Engineer: The target is an antibiotic biosynthesis monooxygenase from Actinomycetes.

Target sequence: MIVRMWEATIAPGRYDEAVEWVRRDLVKRALFTAGCMAAEILVHEGSPASVVLLTRWDVAPVFAEGPPDGMFVRARAQHLQTLRPDIA

Starting binder: MTKKEEYKILEKQWEIVAKIVTKLNKIDKKIDDKNKKSKKKIEKIRNKLENIYDIIDDELDKI

Structure prediction before any mutation:
């Protein structure tokens, strides 16, 4: 299982707009890319504010988030491997 | 019904569609890739769910 972690710092004054874009547009793109197993949004409502989209995949997805110009100060994505503790 | 209440109802339906899509993708994972008939049926269902998602999203924009 692979987790794609997309994280971004939200431009000042655009918190509600940015979170709504993530919830509706970005999550849609992820959900309807083949292999998407889950999506979870995490937010930090601070100064600066930030948002994280975690998506889970069998195979690393081929897509880019493509945020609107000026909505985020910075953004990055990385793929993480999941580890399970040894139970047996 | 207020616009806030209408928005919340549509938002709930949007979330239900998203949950159905993730469950569909989990089923798709369990189906053997050689079973092309079942894979095509799942793809058709996914496309229909995307259309529903878009309809709900468009209605949310009107509020």
């Amino acid at each position: 299982m692979i987790v794609r972690m997309w994280e971004a710092t939200i431009a000042p004054g655009r918190y509600d707009e940015a979170v709504e874009w993530v919830r509706r547009d970005l999550v849609k793109r992820a959900l309807f890319t083949a292999g998407c197993m889950a999506a979870e949004i995490l937010v930090h409502e601070g100064s600066p504010a930030s948002v994280v989209l975690l998506t889970r995949w069998d195979v690393a997805p081929v897509f880019a988030e493509g945020p609107p110009d000026g909505m985020f100060v910075r953004a990055r994505a990385q793929h993480l491997q999941t580890l399970r503790p040894d139970i047996a | 019904m207020t616009k806030k209440e209408e928005y919340k109802i549509l938002e709930k339906q949007w979330e239900i569609v998203a949950k159905i899509v993730t469950k569909l993708n989990k089923i798709d994972k369990k189906i053997d890739d050689k079973n092309k008939k079942s894979k095509k049926k799942i793809e058709k269902i996914r496309n229909k769910l995307e259309n529903i998602y878009d309809i709900i999203d468009d209605e949310l924009d009107k509020i």

Analyst: All structures and binding effects here are computed, not measured.

Engineer: The first step is K26E/E50D. Binder K26 grazes target M37, and E50 rests against target K28 and F32. What happens?

Analyst: Predicted binding is weaker, and the binder has no reliable placement. The shorter aspartate may fall short of its partners, or the charge reversal at 26 may be responsible. We keep the starting design as the baseline.

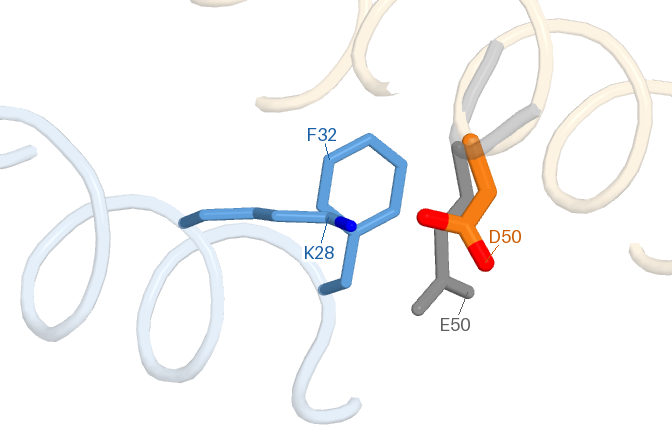
E50D beside target K28 and F32, with the old side chain gray, the new one orange and target residues blue. Each close-up shows one of several predicted models, with close polar atoms joined by dashes; a bond that most other predictions lack is treated as absent in the text.

Engineer: What about N25L/K26W? Binder N25 hydrogen-bonds to the backbone of target L31 and C36, while K26 skims target M37.

Analyst: It underperforms in silico, with no trustworthy pose. Leucine's side chain cannot hydrogen-bond, which is a plausible cause, though the bulky tryptophan could also contribute.

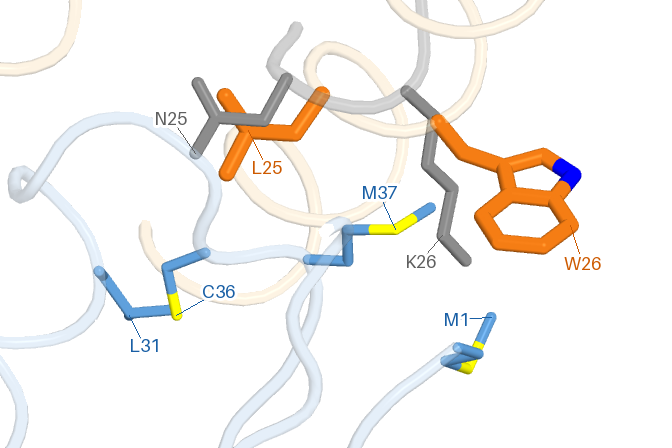
N25L/K26W with target M1, L31, C36 and M37.

Engineer: Next is K29Y. The binder's lysine lies against target M37 and forms a salt bridge with target D58.

Analyst: Predicted binding is about the same, so the baseline stays. Tyrosine touches both residues without the charge pairing, suggesting that this bridge is dispensable.

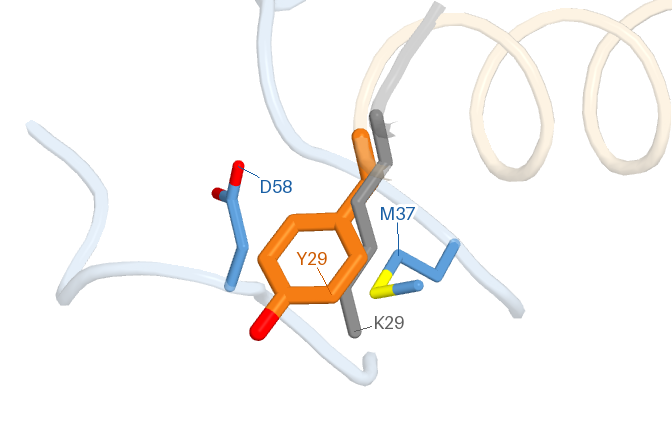
K29Y with target M37 and D58.

Engineer: And W14E/T22Y/K26V? Binder W14 leans on target R23, T22 contacts target M37, and K26 just reaches that methionine.

Analyst: There is little change in silico, and none is kept. Y22 spreads across target L31, C36, M37 and A38 and hydrogen-bonds to the A39 backbone. E14 only brushes target R24, and V26 stays marginal. Gains around 22 may offset losses elsewhere.

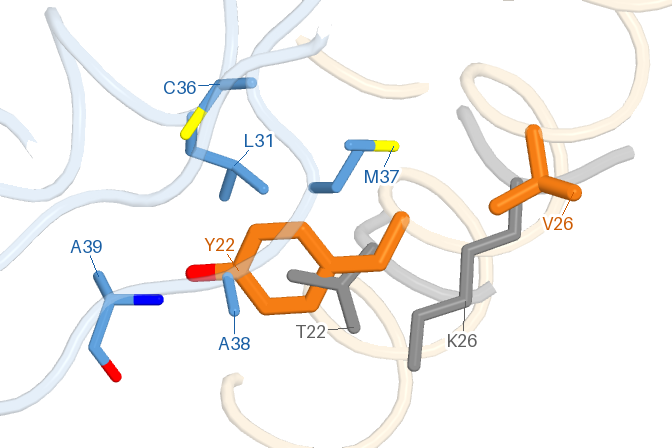
T22Y/K26V with target L31, C36, M37, A38 and A39.

Engineer: How does L49V/D57N fare? Binder L49 hardly reaches target F32. D57 has a salt bridge and a backbone hydrogen bond with target R24, but sits near the like-charged target D25.

Analyst: It comes out level in silico and is set aside. V49 remains peripheral, and N57 simply rests on target R24. Losing an attraction and a repulsion together may roughly cancel.

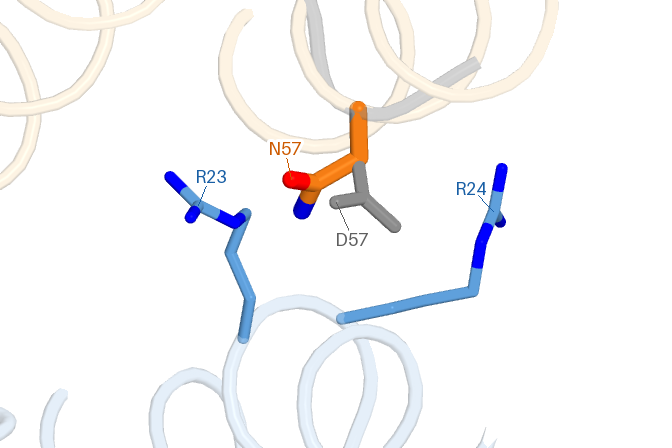
D57N with target R23 and R24, the old binder overlaid on the new pose.

Engineer: Take V21T/K29M. Binder V21 sits against target L31 and F32, and K29 has its contacts with target M37 and D58.

Analyst: Again, predicted binding hardly moves. Threonine, shaped much like valine, keeps both hydrophobic partners, and M29 touches target G35 and D58. Both swaps seem tolerated, but the baseline stands.

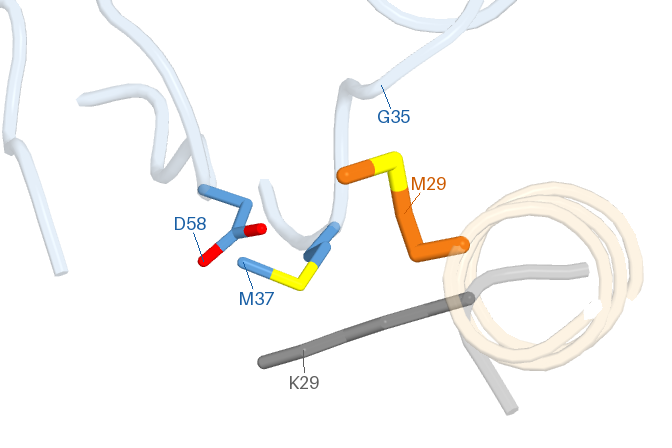
K29M with target G35, M37 and D58.

Engineer: What of K29M/Y53F/D57E? Binder K29 pairs with target D58, and D57 with target R24. Y53 lies on target K28 and F32 and hydrogen-bonds to the R24 backbone.

Analyst: It matches the baseline in silico without replacing it. F53 loses the hydrogen bond but keeps its packing and adds target L31. E57 moves its salt bridge to target K28, and M29 touches target M37 and D58. The ring at 53 probably matters more than the hydroxyl.

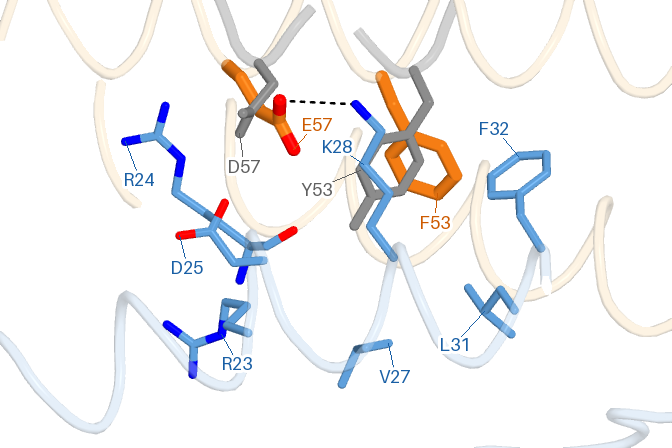
Y53F/D57E with target R23, R24, D25, V27, K28, L31 and F32.

Engineer: Then R46P/D54S. Binder R46 contacts target F32, and D54 forms a salt bridge with target K28.

Analyst: Predicted binding is far weaker, and no convincing pose emerges. Proline could disrupt the binder's second helix, while serine gives up the charge pair. Their effects cannot be separated.

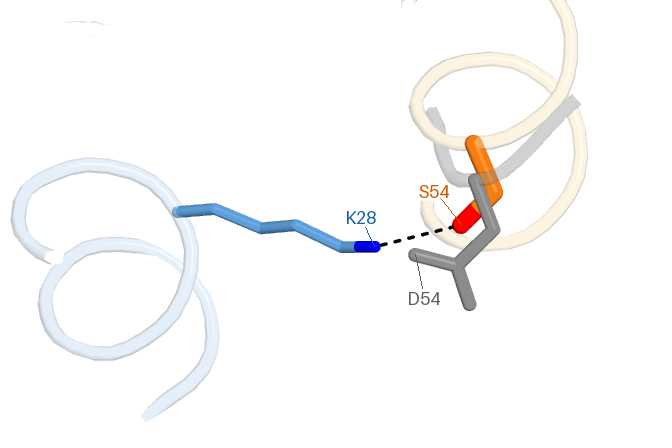
D54S beside target K28.

Engineer: What does E11M do? The binder's glutamate has a salt bridge with target R23.

Analyst: It outperforms in silico and becomes the baseline. Methionine only grazes target R23, but binder W14 gains target V27 and I41, and binder A18 meets target L31. Binder D57 loses both its bridge to target R24 and its closeness to D25. The benefit may come from this resettling.

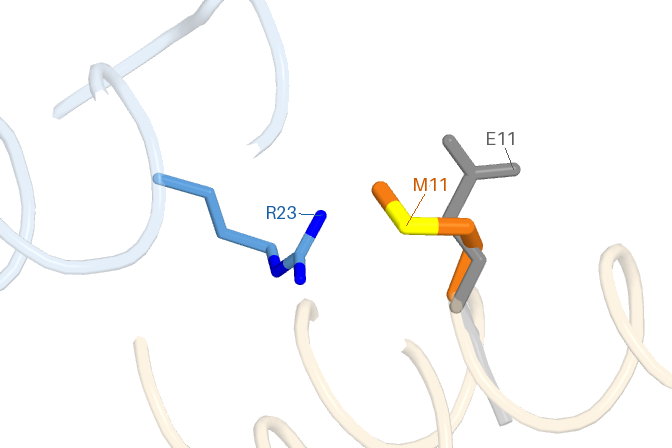
E11M with target R23, the old binder overlaid on the new pose.

Engineer: Now K29S/D57S. In this baseline, binder K29 pairs with target D58, while D57 pairs with target R23 and touches R24.

Analyst: Predicted binding is stronger, so both carry forward. S29 hydrogen-bonds to target D58, and S57 rests on target R24 with a backbone hydrogen bond. Small polar residues may fit these edges of the interface better, though neither can be credited alone.

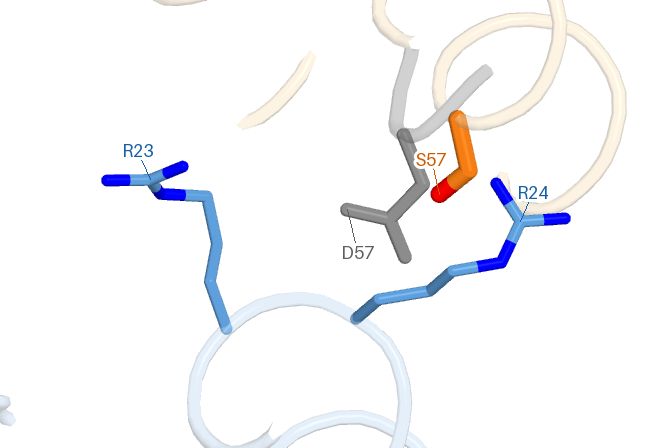
D57S with target R23 and R24.

Engineer: How about M11E/L60V? Binder M11 now lies against target R23, and L60 has no consistent partner.

Analyst: The pair outperforms in silico and is adopted. E11 regains its salt bridge to target R23, binder E15 forms another, and V60 lightly touches target E20 and R24. Since removing this glutamate helped earlier, its value may depend on the surrounding residues, or V60 may supply the gain.

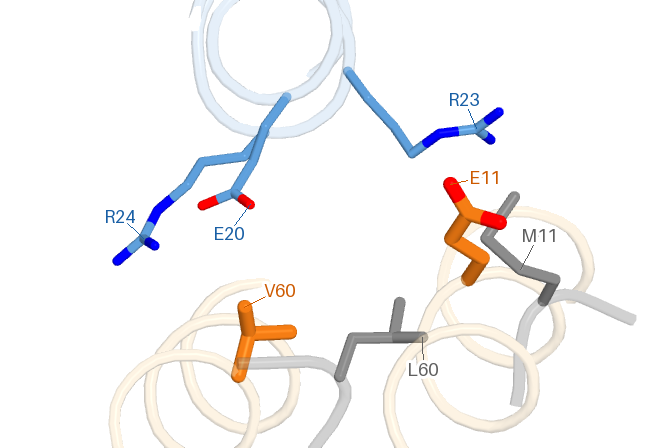
M11E/L60V with target E20, R23 and R24.

Engineer: Consider A18L/S29A. Binder A18 sits against target L31, and S29 now only skims target M37 and D58.

Analyst: Here predicted binding is weaker. L18 reaches target F32 as well as L31, and A29 touches target D58, but binder E11, W14 and E15 each lose an interaction with target R23. The larger leucine may prop the first helix away from that arginine.

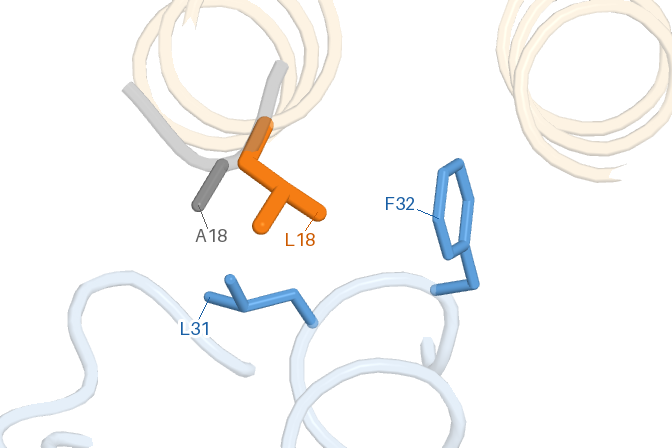
A18L with target L31 and F32.

Engineer: And W14L alone? The binder's tryptophan lies across target R23 and R24.

Analyst: It underperforms by a wide margin in silico. Leucine finds no lasting partner. Binder E11 loses its packing with target R23, E15 its salt bridge there, and A18 its contact with target L31. The broad ring, well suited to lying against arginines, appears to brace its neighbours. W14E was tolerated earlier, but in another background and alongside T22Y, which may have compensated.

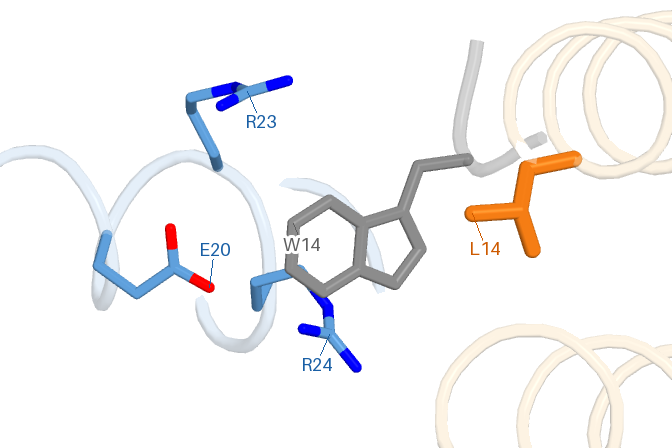
W14L with target E20, R23 and R24.

Engineer: What about E11M/W14L/K26I? Binder E11 pairs with target R23, W14 covers target R23 and R24, and K26 rests on target M37.

Analyst: Much weaker binding is predicted. I26 keeps target M37, but M11 and L14 only brush the arginines, and binder A18 and V21 lose target L31. The added mutations fail to make up for the missing tryptophan.

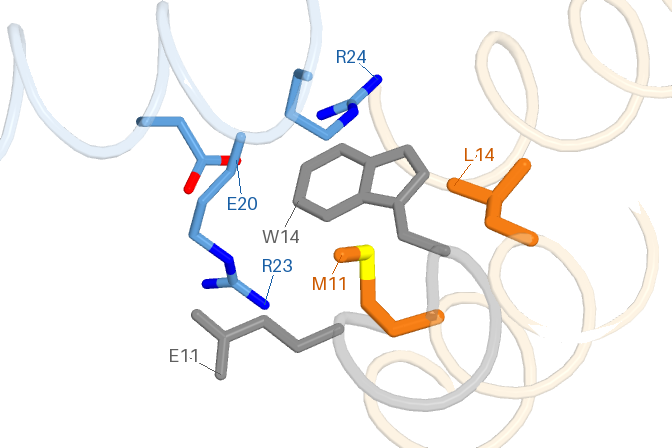
W14L/E11M with target E20, R23 and R24.

Engineer: Next, E15D/N25S/D61N. Binder E15 and D61 form salt bridges with target R23 and R24, respectively. N25 hydrogen-bonds to the backbone of target L31 and C36.

Analyst: This outperforms in silico and becomes the baseline. D15 keeps the bridge to target R23, S25 keeps the bond to target C36, and N61 hydrogen-bonds to target R24. Each holds a polar link, but the contacts do not explain the gain.

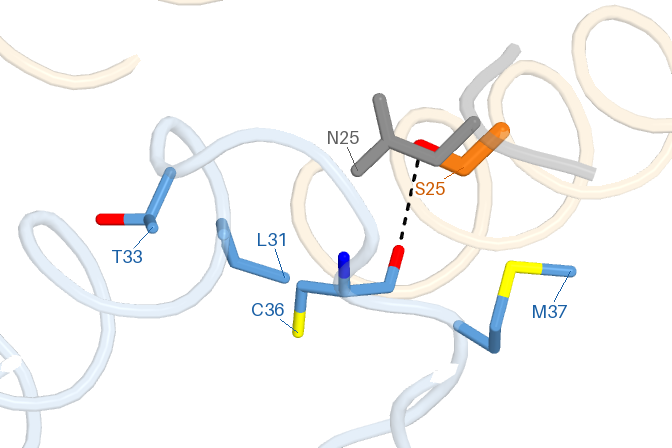
N25S with target L31, T33, C36 and M37.

Engineer: How does S25L/Y53H do? Binder S25 bonds to the target C36 backbone. Y53 lies on target K28 and F32 and now bonds to the R23 backbone.

Analyst: Predicted binding is far weaker, with no dependable placement. Leucine again removes the hydrogen bond at 25, and histidine offers the target a smaller, more polar ring. Either could be costly.

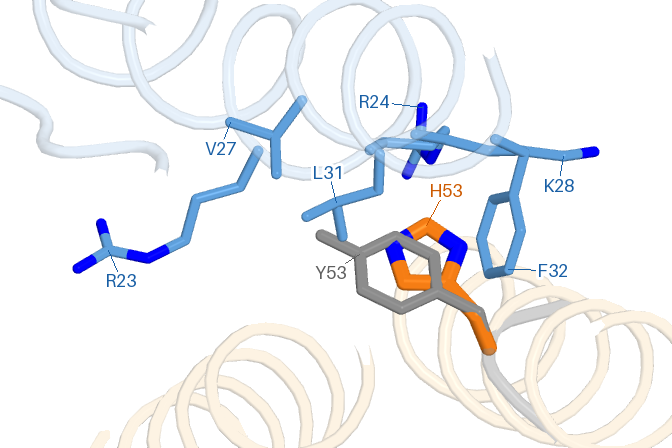
Y53H with target R23, R24, V27, K28, L31 and F32, the variant overlaid on the earlier design's pose.

Engineer: Take W14L/S25N/N61D. Binder W14 covers target R23 and R24, S25 bonds to target C36, and N61 to target R24.

Analyst: In silico, it underperforms badly. N25 and D61 recover their earlier polar links, but L14 has no stable contact, and binder D15 loses its bridge to target R23. W14L is the likeliest cause, given its effect alone.

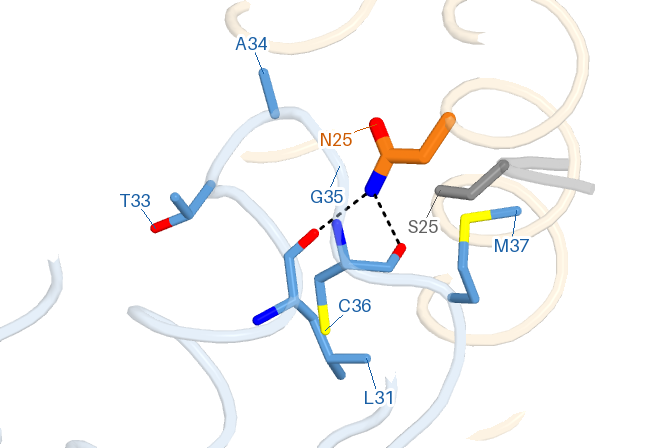
S25N with target L31, T33, A34, G35, C36 and M37.

Engineer: And Y7H/W14E/S25V? Binder Y7 rests on target E20, W14 on target R23 and R24, and S25 bonds to the target C36 backbone.

Analyst: Predicted binding is much weaker, and the pose is unresolved. The ring at 14 and the hydrogen bond at 25 go together, so the effect of H7 is unknown.

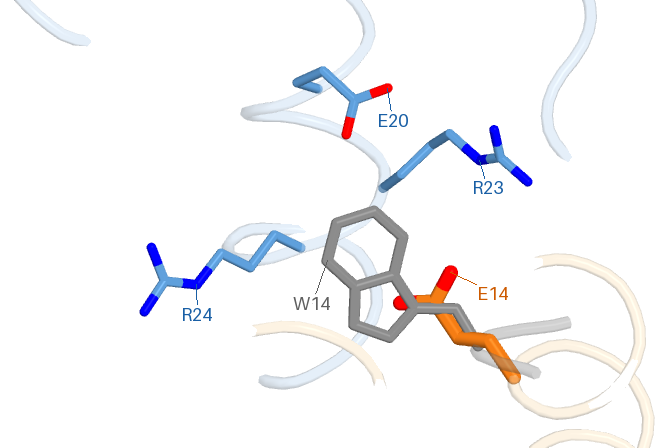
W14E with target E20, R23 and R24.

Engineer: Which design comes out best overall?

Analyst: The one carrying E15D/N25S/K29S/D57S/L60V/D61N. Its predicted binding is far stronger than the starting design's, and its interface is modelled with confidence.

Final binder: MTKKEEYKILEKQWDIVAKIVTKLSKIDSKIDDKNKKSKKKIEKIRNKLENIYDIISDEVNKI

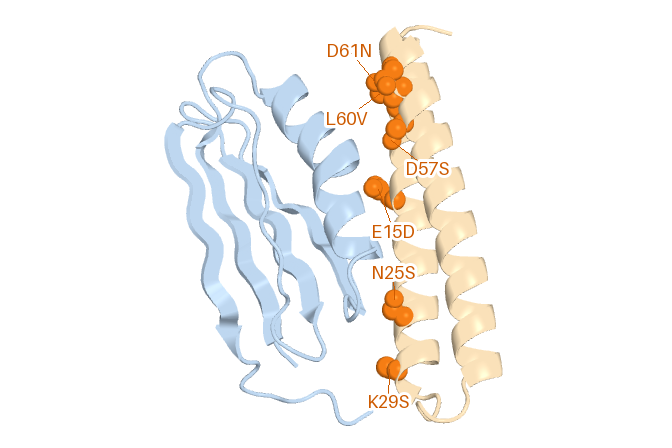
The final complex, with the target pale blue, the binder pale orange and side chains that differ from the start as orange spheres.

Engineer: So what does this target want from a binder?

Analyst: The predictions favor tryptophan at binder position 14 against target R23 and R24, with acids at 11 and 15 pairing with R23, although the preference at 11 depends on context. Around target L31 and F32, they favor compact residues at binder 18 and 21. Tyrosine or phenylalanine at binder 53 covers target K28 and F32, supported by E50 and by D54's salt bridge to K28.

Binder position 25 appears to need a small hydrogen-bonding side chain for the target C36 backbone. Every variant with leucine or valine there loses its pose, though each has other mutations too. Neutral polar residues serve at binder 29, 57 and 61, where salt bridges seem optional.

The clearest mutation to avoid is W14L. On less direct evidence, the predictions also disfavor a hydrophobic residue at 25, extra bulk at 18, histidine at 53 and proline in the second helix.